The target was an Hpt domain-containing protein from Gracilimonas.

Target sequence: MGKIDLSYLENMSGGDNAMIVEMIELFLQETPLHLDNLKEADQNSQWNKVASEAHKIKPIMLYVGLSELNLVCKKIEDNAKGDQDPELSNELIKQLEAGYKDVSGDLETKIEELR

Starting nanobody sequence: QVQLVETGGGLVQAGGSLRLSCAASGNISSIDAMGWFRQAPGKQRELVAAIIFFDSTIYADSVKGRFTISRDNTKGSVYLQMNSLKPEDTAVYYCAATLDDSPTPLFSYWGRGTQVTVSS

This is the structural model for those sequences.
Amino acid sequence: MGKIDLSYLENMSGGDNAMIVEMIELFLQETPLHLDNLKEADQNSQWNKVASEAHKIKPIMLYVGLSELNLVCKKIEDNAKGDQDPELSNELIKQLEAGYKDVSGDLETKIEELR
Amino acid sequence: QVQLVETGGGLVQAGGSLRLSCAASGNISSIDAMGWFRQAPGKQRELVAAIIFFDSTIYADSVKGRFTISRDNTKGSVYLQMNSLKPEDTAVYYCAATLDDSPTPLFSYWGRGTQVTVSS
Repeated sequence: MGKIDLSYLENMSGGDNAMIVEMIELFLQETPLHLDNLKEADQNSQWNKVASEAHKIKPIMLYVGLSELNLVCKKIEDNAKGDQDPELSNELIKQLEAGYKDVSGDLETKIEELR
Repeated sequence: QVQLVETGGGLVQAGGSLRLSCAASGNISSIDAMGWFRQAPGKQRELVAAIIFFDSTIYADSVKGRFTISRDNTKGSVYLQMNSLKPEDTAVYYCAATLDDSPTPLFSYWGRGTQVTVSS
């Protein structure tokens, strides 16, 4: 779980609220699709796909300041490339999904404040 | 580590076009995102265009419909096609990148910049 931090988006955009909103909307639209791909790959023990989906999700967590979830993504990727422990993979993916759910509501609220 | 070098800047009249190129060298297979930023005198650096997560493109409102970002992942290159240029587009333009092994901050690798001057 993590506390959102929009300072990267604010600095990148020069305080342009429309751009910040667009980036948050892309995050909210795309992340669930890739979490679903990750979960499906994990359930099917497709370790190459687990690694690649975690790799894709990992950097986007930093756009909204979620460094703890970024680390979870790294652990998922490293496990998939290394020990391939199915119980650890499943636990980390559940942690990632719970963390995303926690912040998605906060991000939706933030979008309304910035409009 | 990557090194980024911009080319293609210069002087152009309003309404004209320029194409900026950014060549990356070093560990280019680790590049997760690339983008263009600009800084006009006395102003803060601002994002112009980027290719970010899931290959999504994003543009500043002031350049939408006029500028197009593209990249060649095999070369680690990113391009900015700038059409219908306005004097307000005058700035130093910087290429920037995010690597997959960089925990913070995003866009932590920068080129030296290239000057774009749009005369009226």

All structures and binding effects described here were computed, and none was measured.

The first variant combined two changes in the binder's CDR2, I52V and I58K. Ile52 had rested against the target's Tyr63, and Ile58 against its Met19, Glu22 and Met23. The pair was predicted to weaken binding greatly, and the starting sequence remained the working design. No reliable bound structure emerged, so new contacts could not be assigned. One plausible cost was the placement of a charged lysine beside two nonpolar methionines.

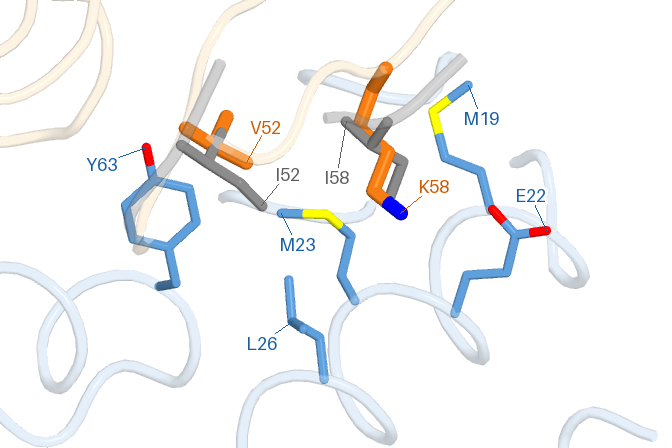
I52V and I58K, with old side chains in gray, new ones in orange, and the target's Met19, Glu22, Met23, Leu26 and Tyr63 in blue. In every panel, a dashed line is a polar contact in that particular model; some don't hold up in repeat predictions, and the text doesn't count them.

I52V was then made alone, trimming one carbon from the side chain that touched target Tyr63. Predicted binding was essentially unchanged, and the change was not kept. Valine still reached Tyr63, and its tolerance here pointed to I58K as the main liability in the earlier pair.

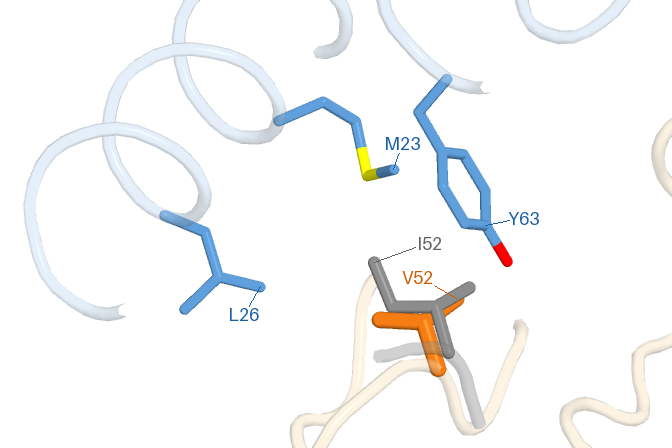
I52V beside the target's Met23, Leu26 and Tyr63.

The change I58V similarly shortened the isoleucine lying across target Met19, Glu22 and Met23. It made little difference to predicted binding, and Ile58 stayed. Valine lost Met19 but held the other two contacts, suggesting that a smaller branched, nonpolar side chain could serve in this setting.

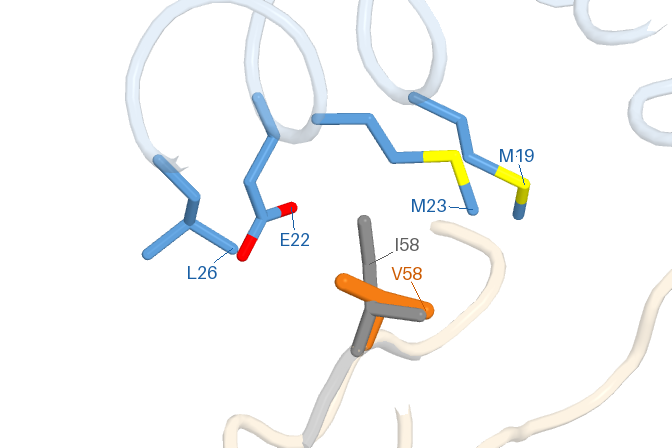
I58V with target residues Met19, Glu22, Met23 and Leu26.

Next, D32S in CDR1 was paired with I52F. Asp32 had touched the target's Pro59, and Ile52 its Tyr63. This variant was predicted to weaken binding and was set aside. The phenylalanine reached target Met23 and Leu26 as well as Tyr63, but the serine left Pro59 and only grazed Tyr63. A backbone hydrogen bond between binder Leu47 and target Met12 also disappeared. The ring's wider reach did not yield a better overall fit, though either change could have been responsible.

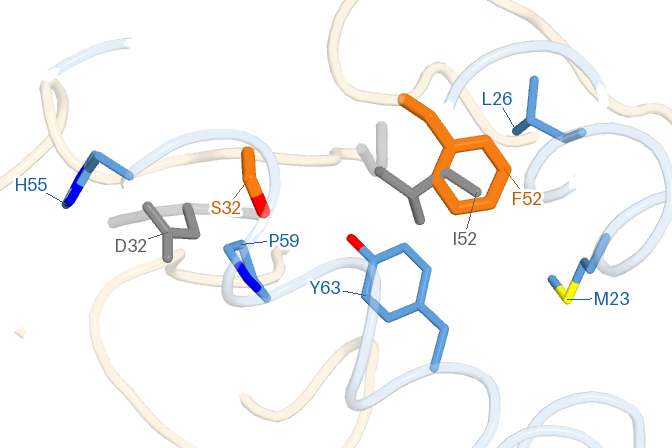
D32S and I52F among the target's Met23, Leu26, Pro59 and Tyr63.

Two tyrosines entered with A33Y and F53Y. Ala33 had been at the edge of contact with target Tyr63, while Phe53 sat in a hydrophobic patch formed by target Leu26, Phe27, Ile60 and Tyr63. Binding was predicted to stay about level, and neither change was adopted. Binder Tyr33 leaned on Tyr63, and Tyr53 kept the patch while hydrogen bonding to the backbone of target Met23. Losses elsewhere, including binder Ile52's contact with Tyr63, may have offset these additions.

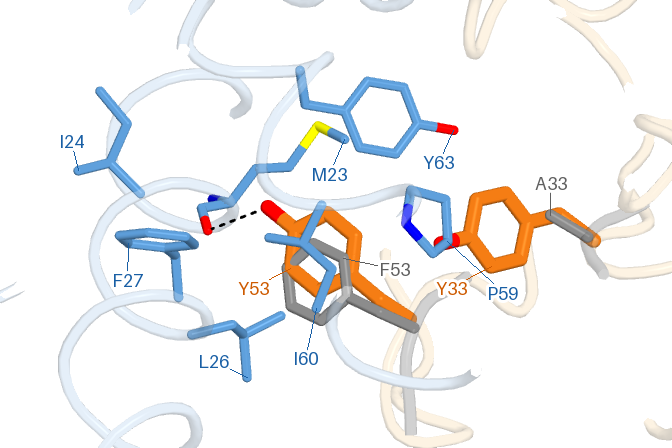
A33Y and F53Y near target Met23, Leu26, Phe27, Ile60 and Tyr63.

A33S added a hydroxyl to the CDR1 alanine that skimmed target Tyr63. The prediction showed no appreciable shift in binding, so alanine remained. The serine formed a hydrogen bond to Tyr63, but the backbone bond from binder Leu47 to target Met12 was lost, possibly an even exchange.

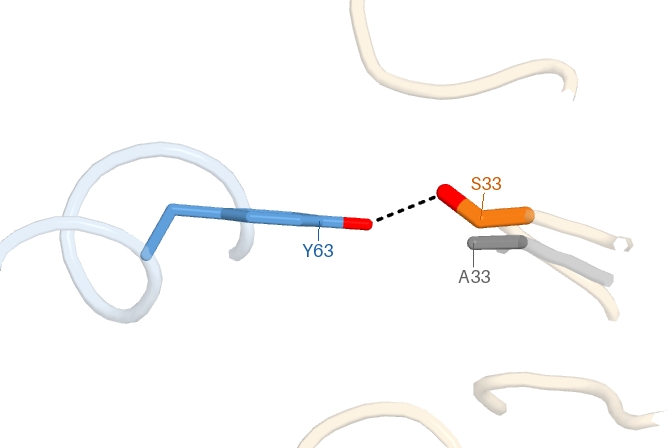
A33S next to the target's Tyr63.

The following variant joined D32H with D101E in CDR3. Asp32 had lain against target Pro59, whereas Asp101 had no consistent partner. Together the changes were predicted to strengthen binding, and this became the working design. His32 kept Pro59 and both packed against and hydrogen bonded to target Tyr63. Glu101, one carbon longer than aspartate, formed a salt bridge with target Lys58, although it also approached the like-charged Glu77. Binder Pro105 took over from Leu106 against target Leu62 and Tyr63, and the Leu47 backbone bond was lost. Either new side chain could have supplied the gain.

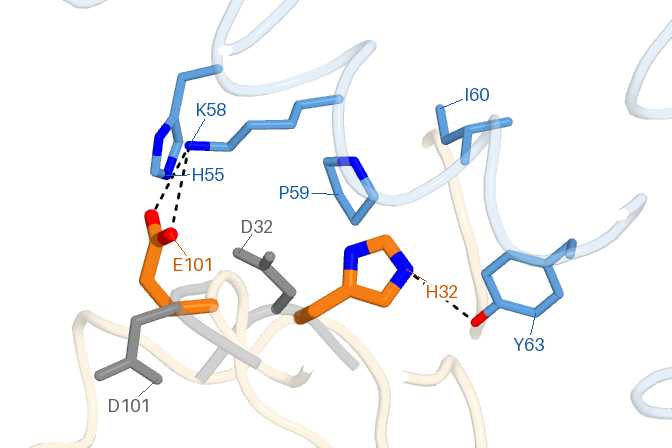
D32H and D101E with the target's Lys58, Pro59 and Tyr63.

On this background, H32T replaced the histidine engaging target Pro59 and Tyr63, and I58R replaced the isoleucine on target Met19, Glu22 and Met23. A severe weakening of binding was predicted, and both were discarded. The complex could not be modelled with confidence. The resemblance to the I58K variant suggested that a long cationic side chain suited the methionine surface poorly despite nearby Glu22, though removing the histidine may also have mattered.

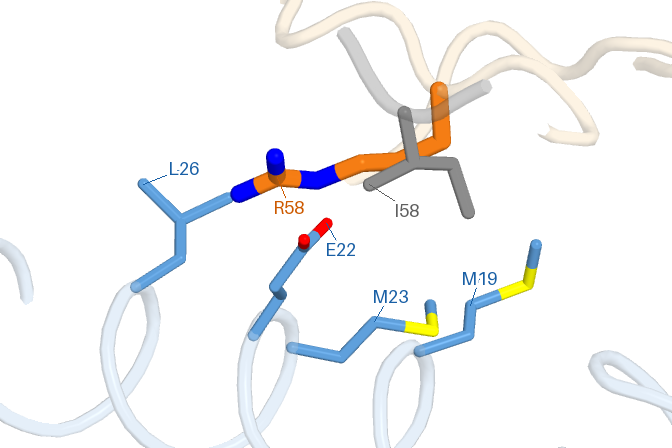
I58R facing target Met19, Glu22, Met23 and Leu26.

A33S returned, now alongside His32 and Glu101, with Ala33 still only brushing target Tyr63. This time it was predicted to strengthen binding, and it joined the working design. Ser33 hydrogen bonded to Tyr63 while His32 gave up its own bond to that residue. The exchange did not by itself explain the gain, but the two results for A33S indicated that its value depended on the surrounding sequence.

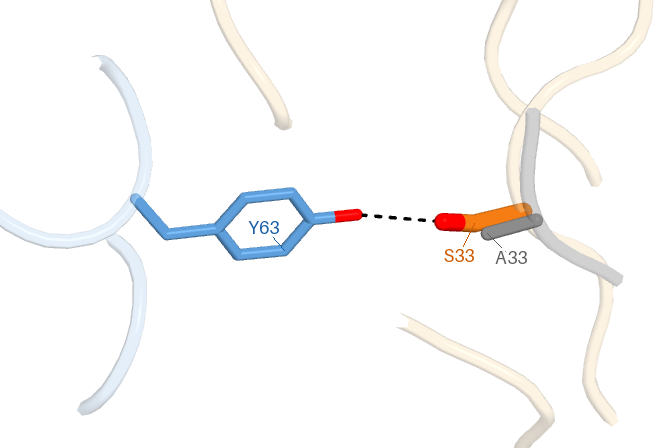
A33S and target residue Tyr63.

I58V was next combined with T104G in CDR3. Ile58 now spanned target Met19, Glu22, Met23 and Leu26, and Thr104 rested on target Tyr8. Predicted binding weakened sharply, so the working design stood. Val58 made only glancing contacts, Gly104 left Tyr8 and merely brushed target Leu62, and the salt bridge from binder Glu101 to target Lys58 vanished. Because I58V had earlier been neutral, a CDR3 loosened by glycine seemed the likelier cause, although the background had changed since that test.

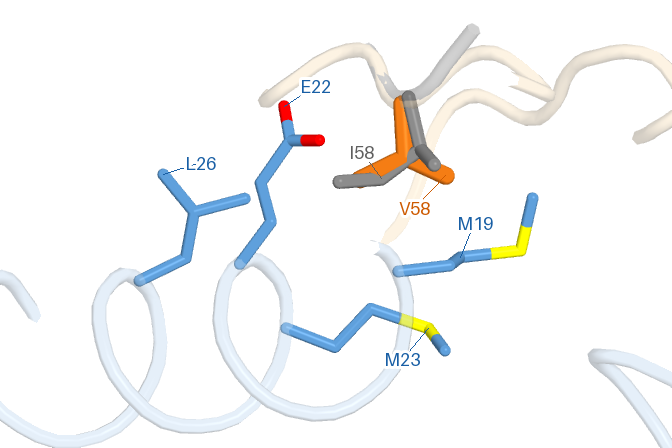
I58V alongside the target's Met19, Glu22, Met23 and Leu26.

Another variant carried F53M and D100E. Phe53 had nestled among target Met23, Leu26, Phe27, Ile60 and Tyr63, and Asp100 had hydrogen bonded to target His55. The combination was predicted to strengthen binding, and both changes were carried forward. Met53 kept all of that patch except Ile60 and added a hydrogen bond from its backbone to Tyr63, while Glu100 preserved the His55 bond. Binder His32 replaced Ser33 as a hydrogen bond partner of Tyr63. Flexible methionine may have let CDR2 settle more comfortably, or glutamate may have reached His55 more easily, but their effects were not separated.

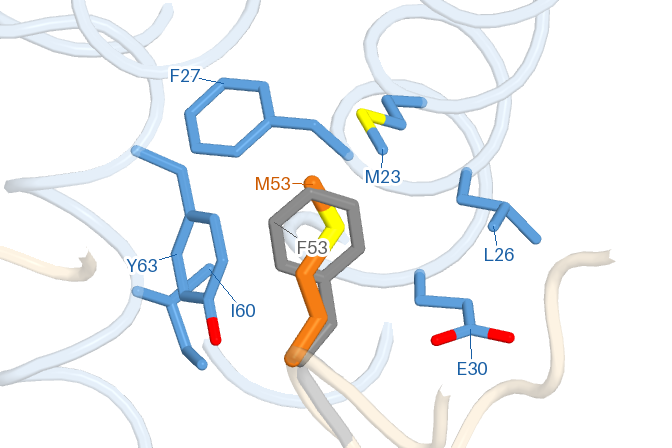
F53M amid target Met23, Leu26, Phe27, Ile60 and Tyr63.

I58N and P103Y altered the isoleucine covering target Met19, Glu22 and Met23 and a CDR3 proline that scarcely met target Leu62. They were predicted to weaken binding greatly and were dropped. Asn58 retained only Met23, Tyr103 found target Asn70, and binder His32 lost its hold on target Tyr63, as did the Met53 backbone. A polar amide probably covered the methionines poorly, and removing proline may have relaxed a useful loop shape.

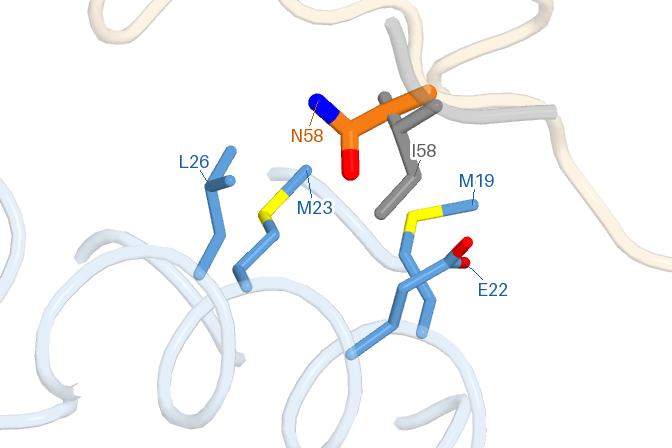
I58N near the target's Met19, Glu22, Met23 and Leu26.

H32N came with the reversal E100D. His32 had contacted target Pro59 and Tyr63, hydrogen bonding to the latter, and Glu100 had bonded to target His55. The prediction was for weaker binding, and neither change was retained. Asn32 held only Pro59, Asp100 hardly reached His55, and binder Met53 lost its backbone bond to Tyr63. Reduced reach at either position was a reasonable explanation, though aspartate had bonded to His55 in an earlier design.

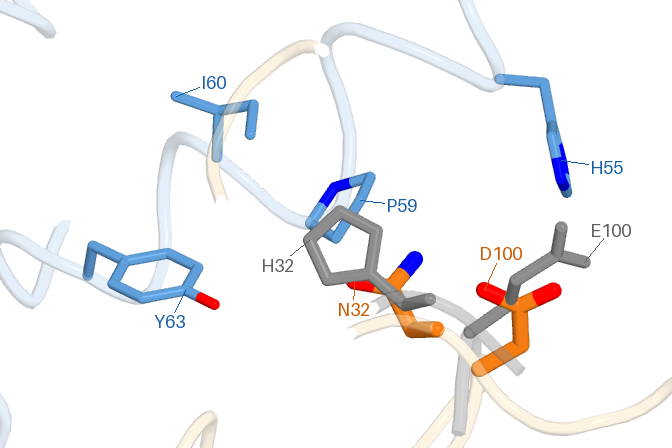
H32N and E100D with target His55, Pro59, Ile60 and Tyr63.

In CDR2, S56Y was tried with Y59K. Ser56 had touched target Leu26 and hydrogen bonded to Glu30, while the binder's Tyr59 lay at the fringe of target Met19 and Glu22. Binding was predicted to weaken markedly, leaving the working design as it was. Tyr56 kept Leu26 without the Glu30 bond, and Lys59 only skimmed Met19. Binder Phe54 also lost target Thr31 and Lys56. A bulky ring in place of serine may have displaced the loop, although the lysine's share was unknown.

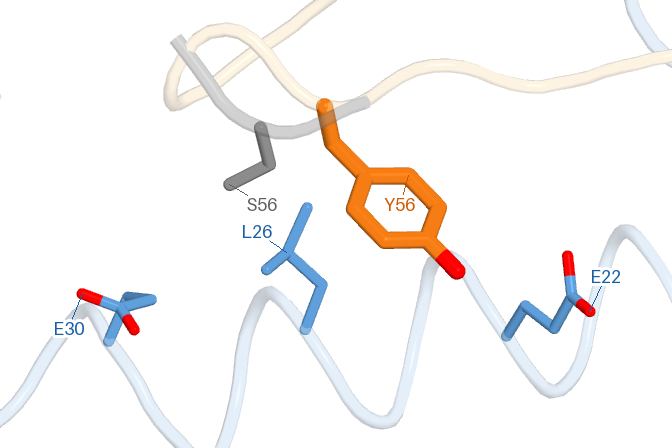
S56Y beside target Glu22, Leu26 and Glu30.

The single change F54H exchanged a CDR2 ring that lay against the target's Glu30, Thr31, His34, Lys56, Ile57 and Ile60. It was predicted to weaken binding greatly and was not kept. Histidine contacted only Lys56, forming a hydrogen bond to its backbone, and binder Ile52 and Met53 both lost target Met23. The pocket apparently favored a larger, nonpolar ring, whose packing the new hydrogen bond could not replace.

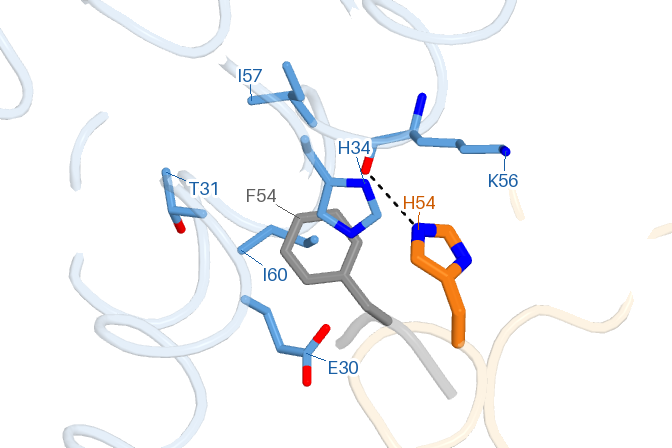
F54H among the target's Glu30, Thr31, His34, Lys56, Ile57 and Ile60.

S56N and I58Y replaced the serine at target Leu26 and Glu30 and the isoleucine at target Met19, Glu22 and Met23. Much weaker binding was predicted, and the variant was abandoned. Tyr58 touched the same residues as isoleucine had, but Asn56 kept only Leu26, and binder Met53 lost its backbone bond to target Tyr63. The Glu30 hydrogen bond had disappeared with both replacements of Ser56, hinting at its importance, though neither was tested alone.

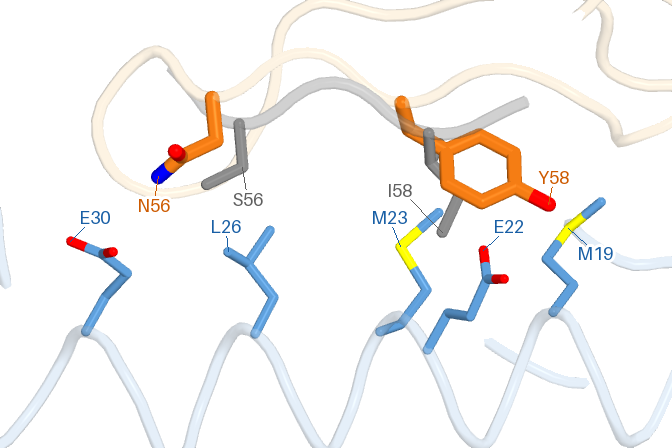
S56N and I58Y with target Met19, Glu22, Met23, Leu26 and Glu30.

Within CDR3, E100H was paired with S102I. Glu100 had hydrogen bonded to target His55, and Ser102 had made slight contact with target Leu62. These changes were predicted to weaken binding and were left out. His100 maintained the bond and also pressed against His55 and target Pro59, while Ile102 still only grazed Leu62. The contacts offered no clear explanation for the decline.

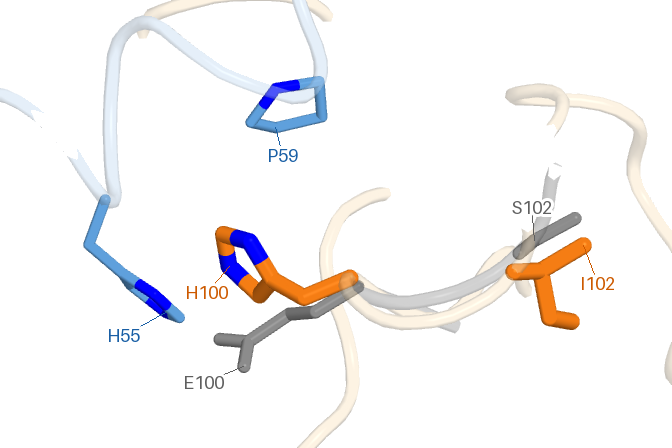
E100H and S102I near the target's His55 and Pro59.

F54P put proline in place of the ring surrounded by target Glu30, Thr31, His34, Lys56, Ile57 and Ile60. Predicted binding weakened steeply, and phenylalanine stayed. Proline made no lasting contact with the target, and binder Ile52 and Met53 again parted from target Met23. As with histidine, giving up the phenyl ring seemed to unsettle the neighboring residues, perhaps compounded here by proline's constrained backbone.

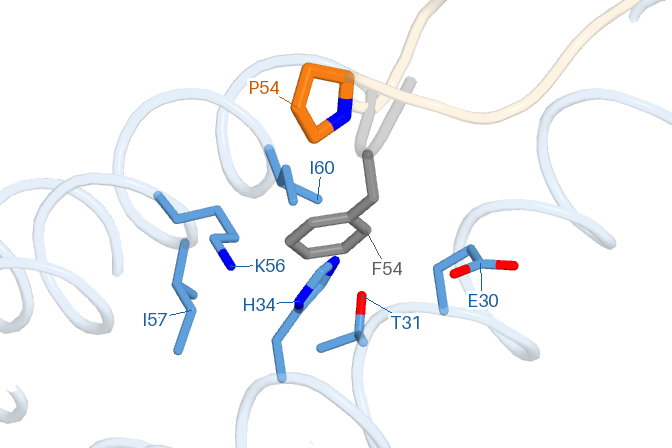
F54P with target residues Glu30, Thr31, His34, Lys56, Ile57 and Ile60.

The best design overall carried D32H, A33S, F53M, D100E and D101E. It was predicted to bind far more strongly than the starting nanobody, and its interface was modelled with confidence.

Final nanobody sequence: QVQLVETGGGLVQAGGSLRLSCAASGNISSIHSMGWFRQAPGKQRELVAAIIMFDSTIYADSVKGRFTISRDNTKGSVYLQMNSLKPEDTAVYYCAATLEESPTPLFSYWGRGTQVTVSS

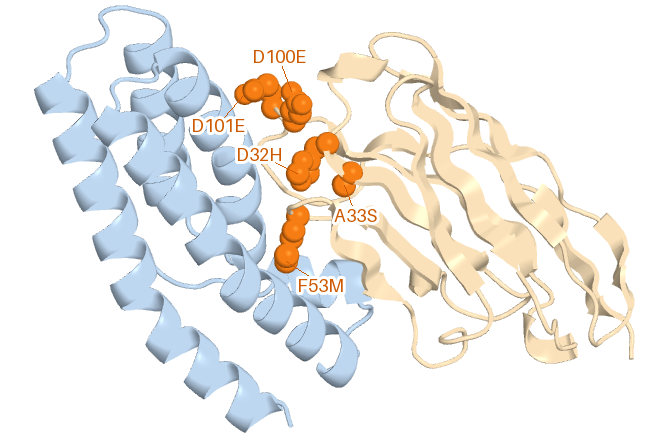
The whole final complex, with the target in pale blue, the binder in pale orange and the side chains that differ from the start as orange spheres.

The predictions favored a binder whose CDR2 laid nonpolar side chains across the target's helices. The clearest requirement was Phe54, in the pocket lined by target His34, Ile57 and Ile60. Beside it, binder Met53 covered target Met23, Leu26, Phe27 and Tyr63, and branched aliphatic residues suited binder positions 52 and 58, where valine could stand in for either isoleucine in the starting design. A small hydroxyl side chain at binder position 56 appeared well matched to target Glu30.

Around this core, the favored designs placed His32 and Ser33 near target Tyr63, and glutamates at binder positions 100 and 101 within reach of target His55 and Lys58. Of the adopted changes, only A33S showed its benefit alone. Binder Thr104, Pro105 and Leu106 gathered on target Tyr8, Phe107 met target Met12, and framework Lys64 paired with target Glu22.

The predictions argued most directly against histidine or proline at binder position 54. On the less certain evidence of paired changes, they also disfavored cationic or polar residues at 58, larger residues at 56, small polar replacements for His32, and changes likely to loosen CDR3 at Pro103 or Thr104. An added hydrogen bond or a wider contact was not enough by itself to improve predicted binding, which seemed to depend on how well the surrounding interface held together.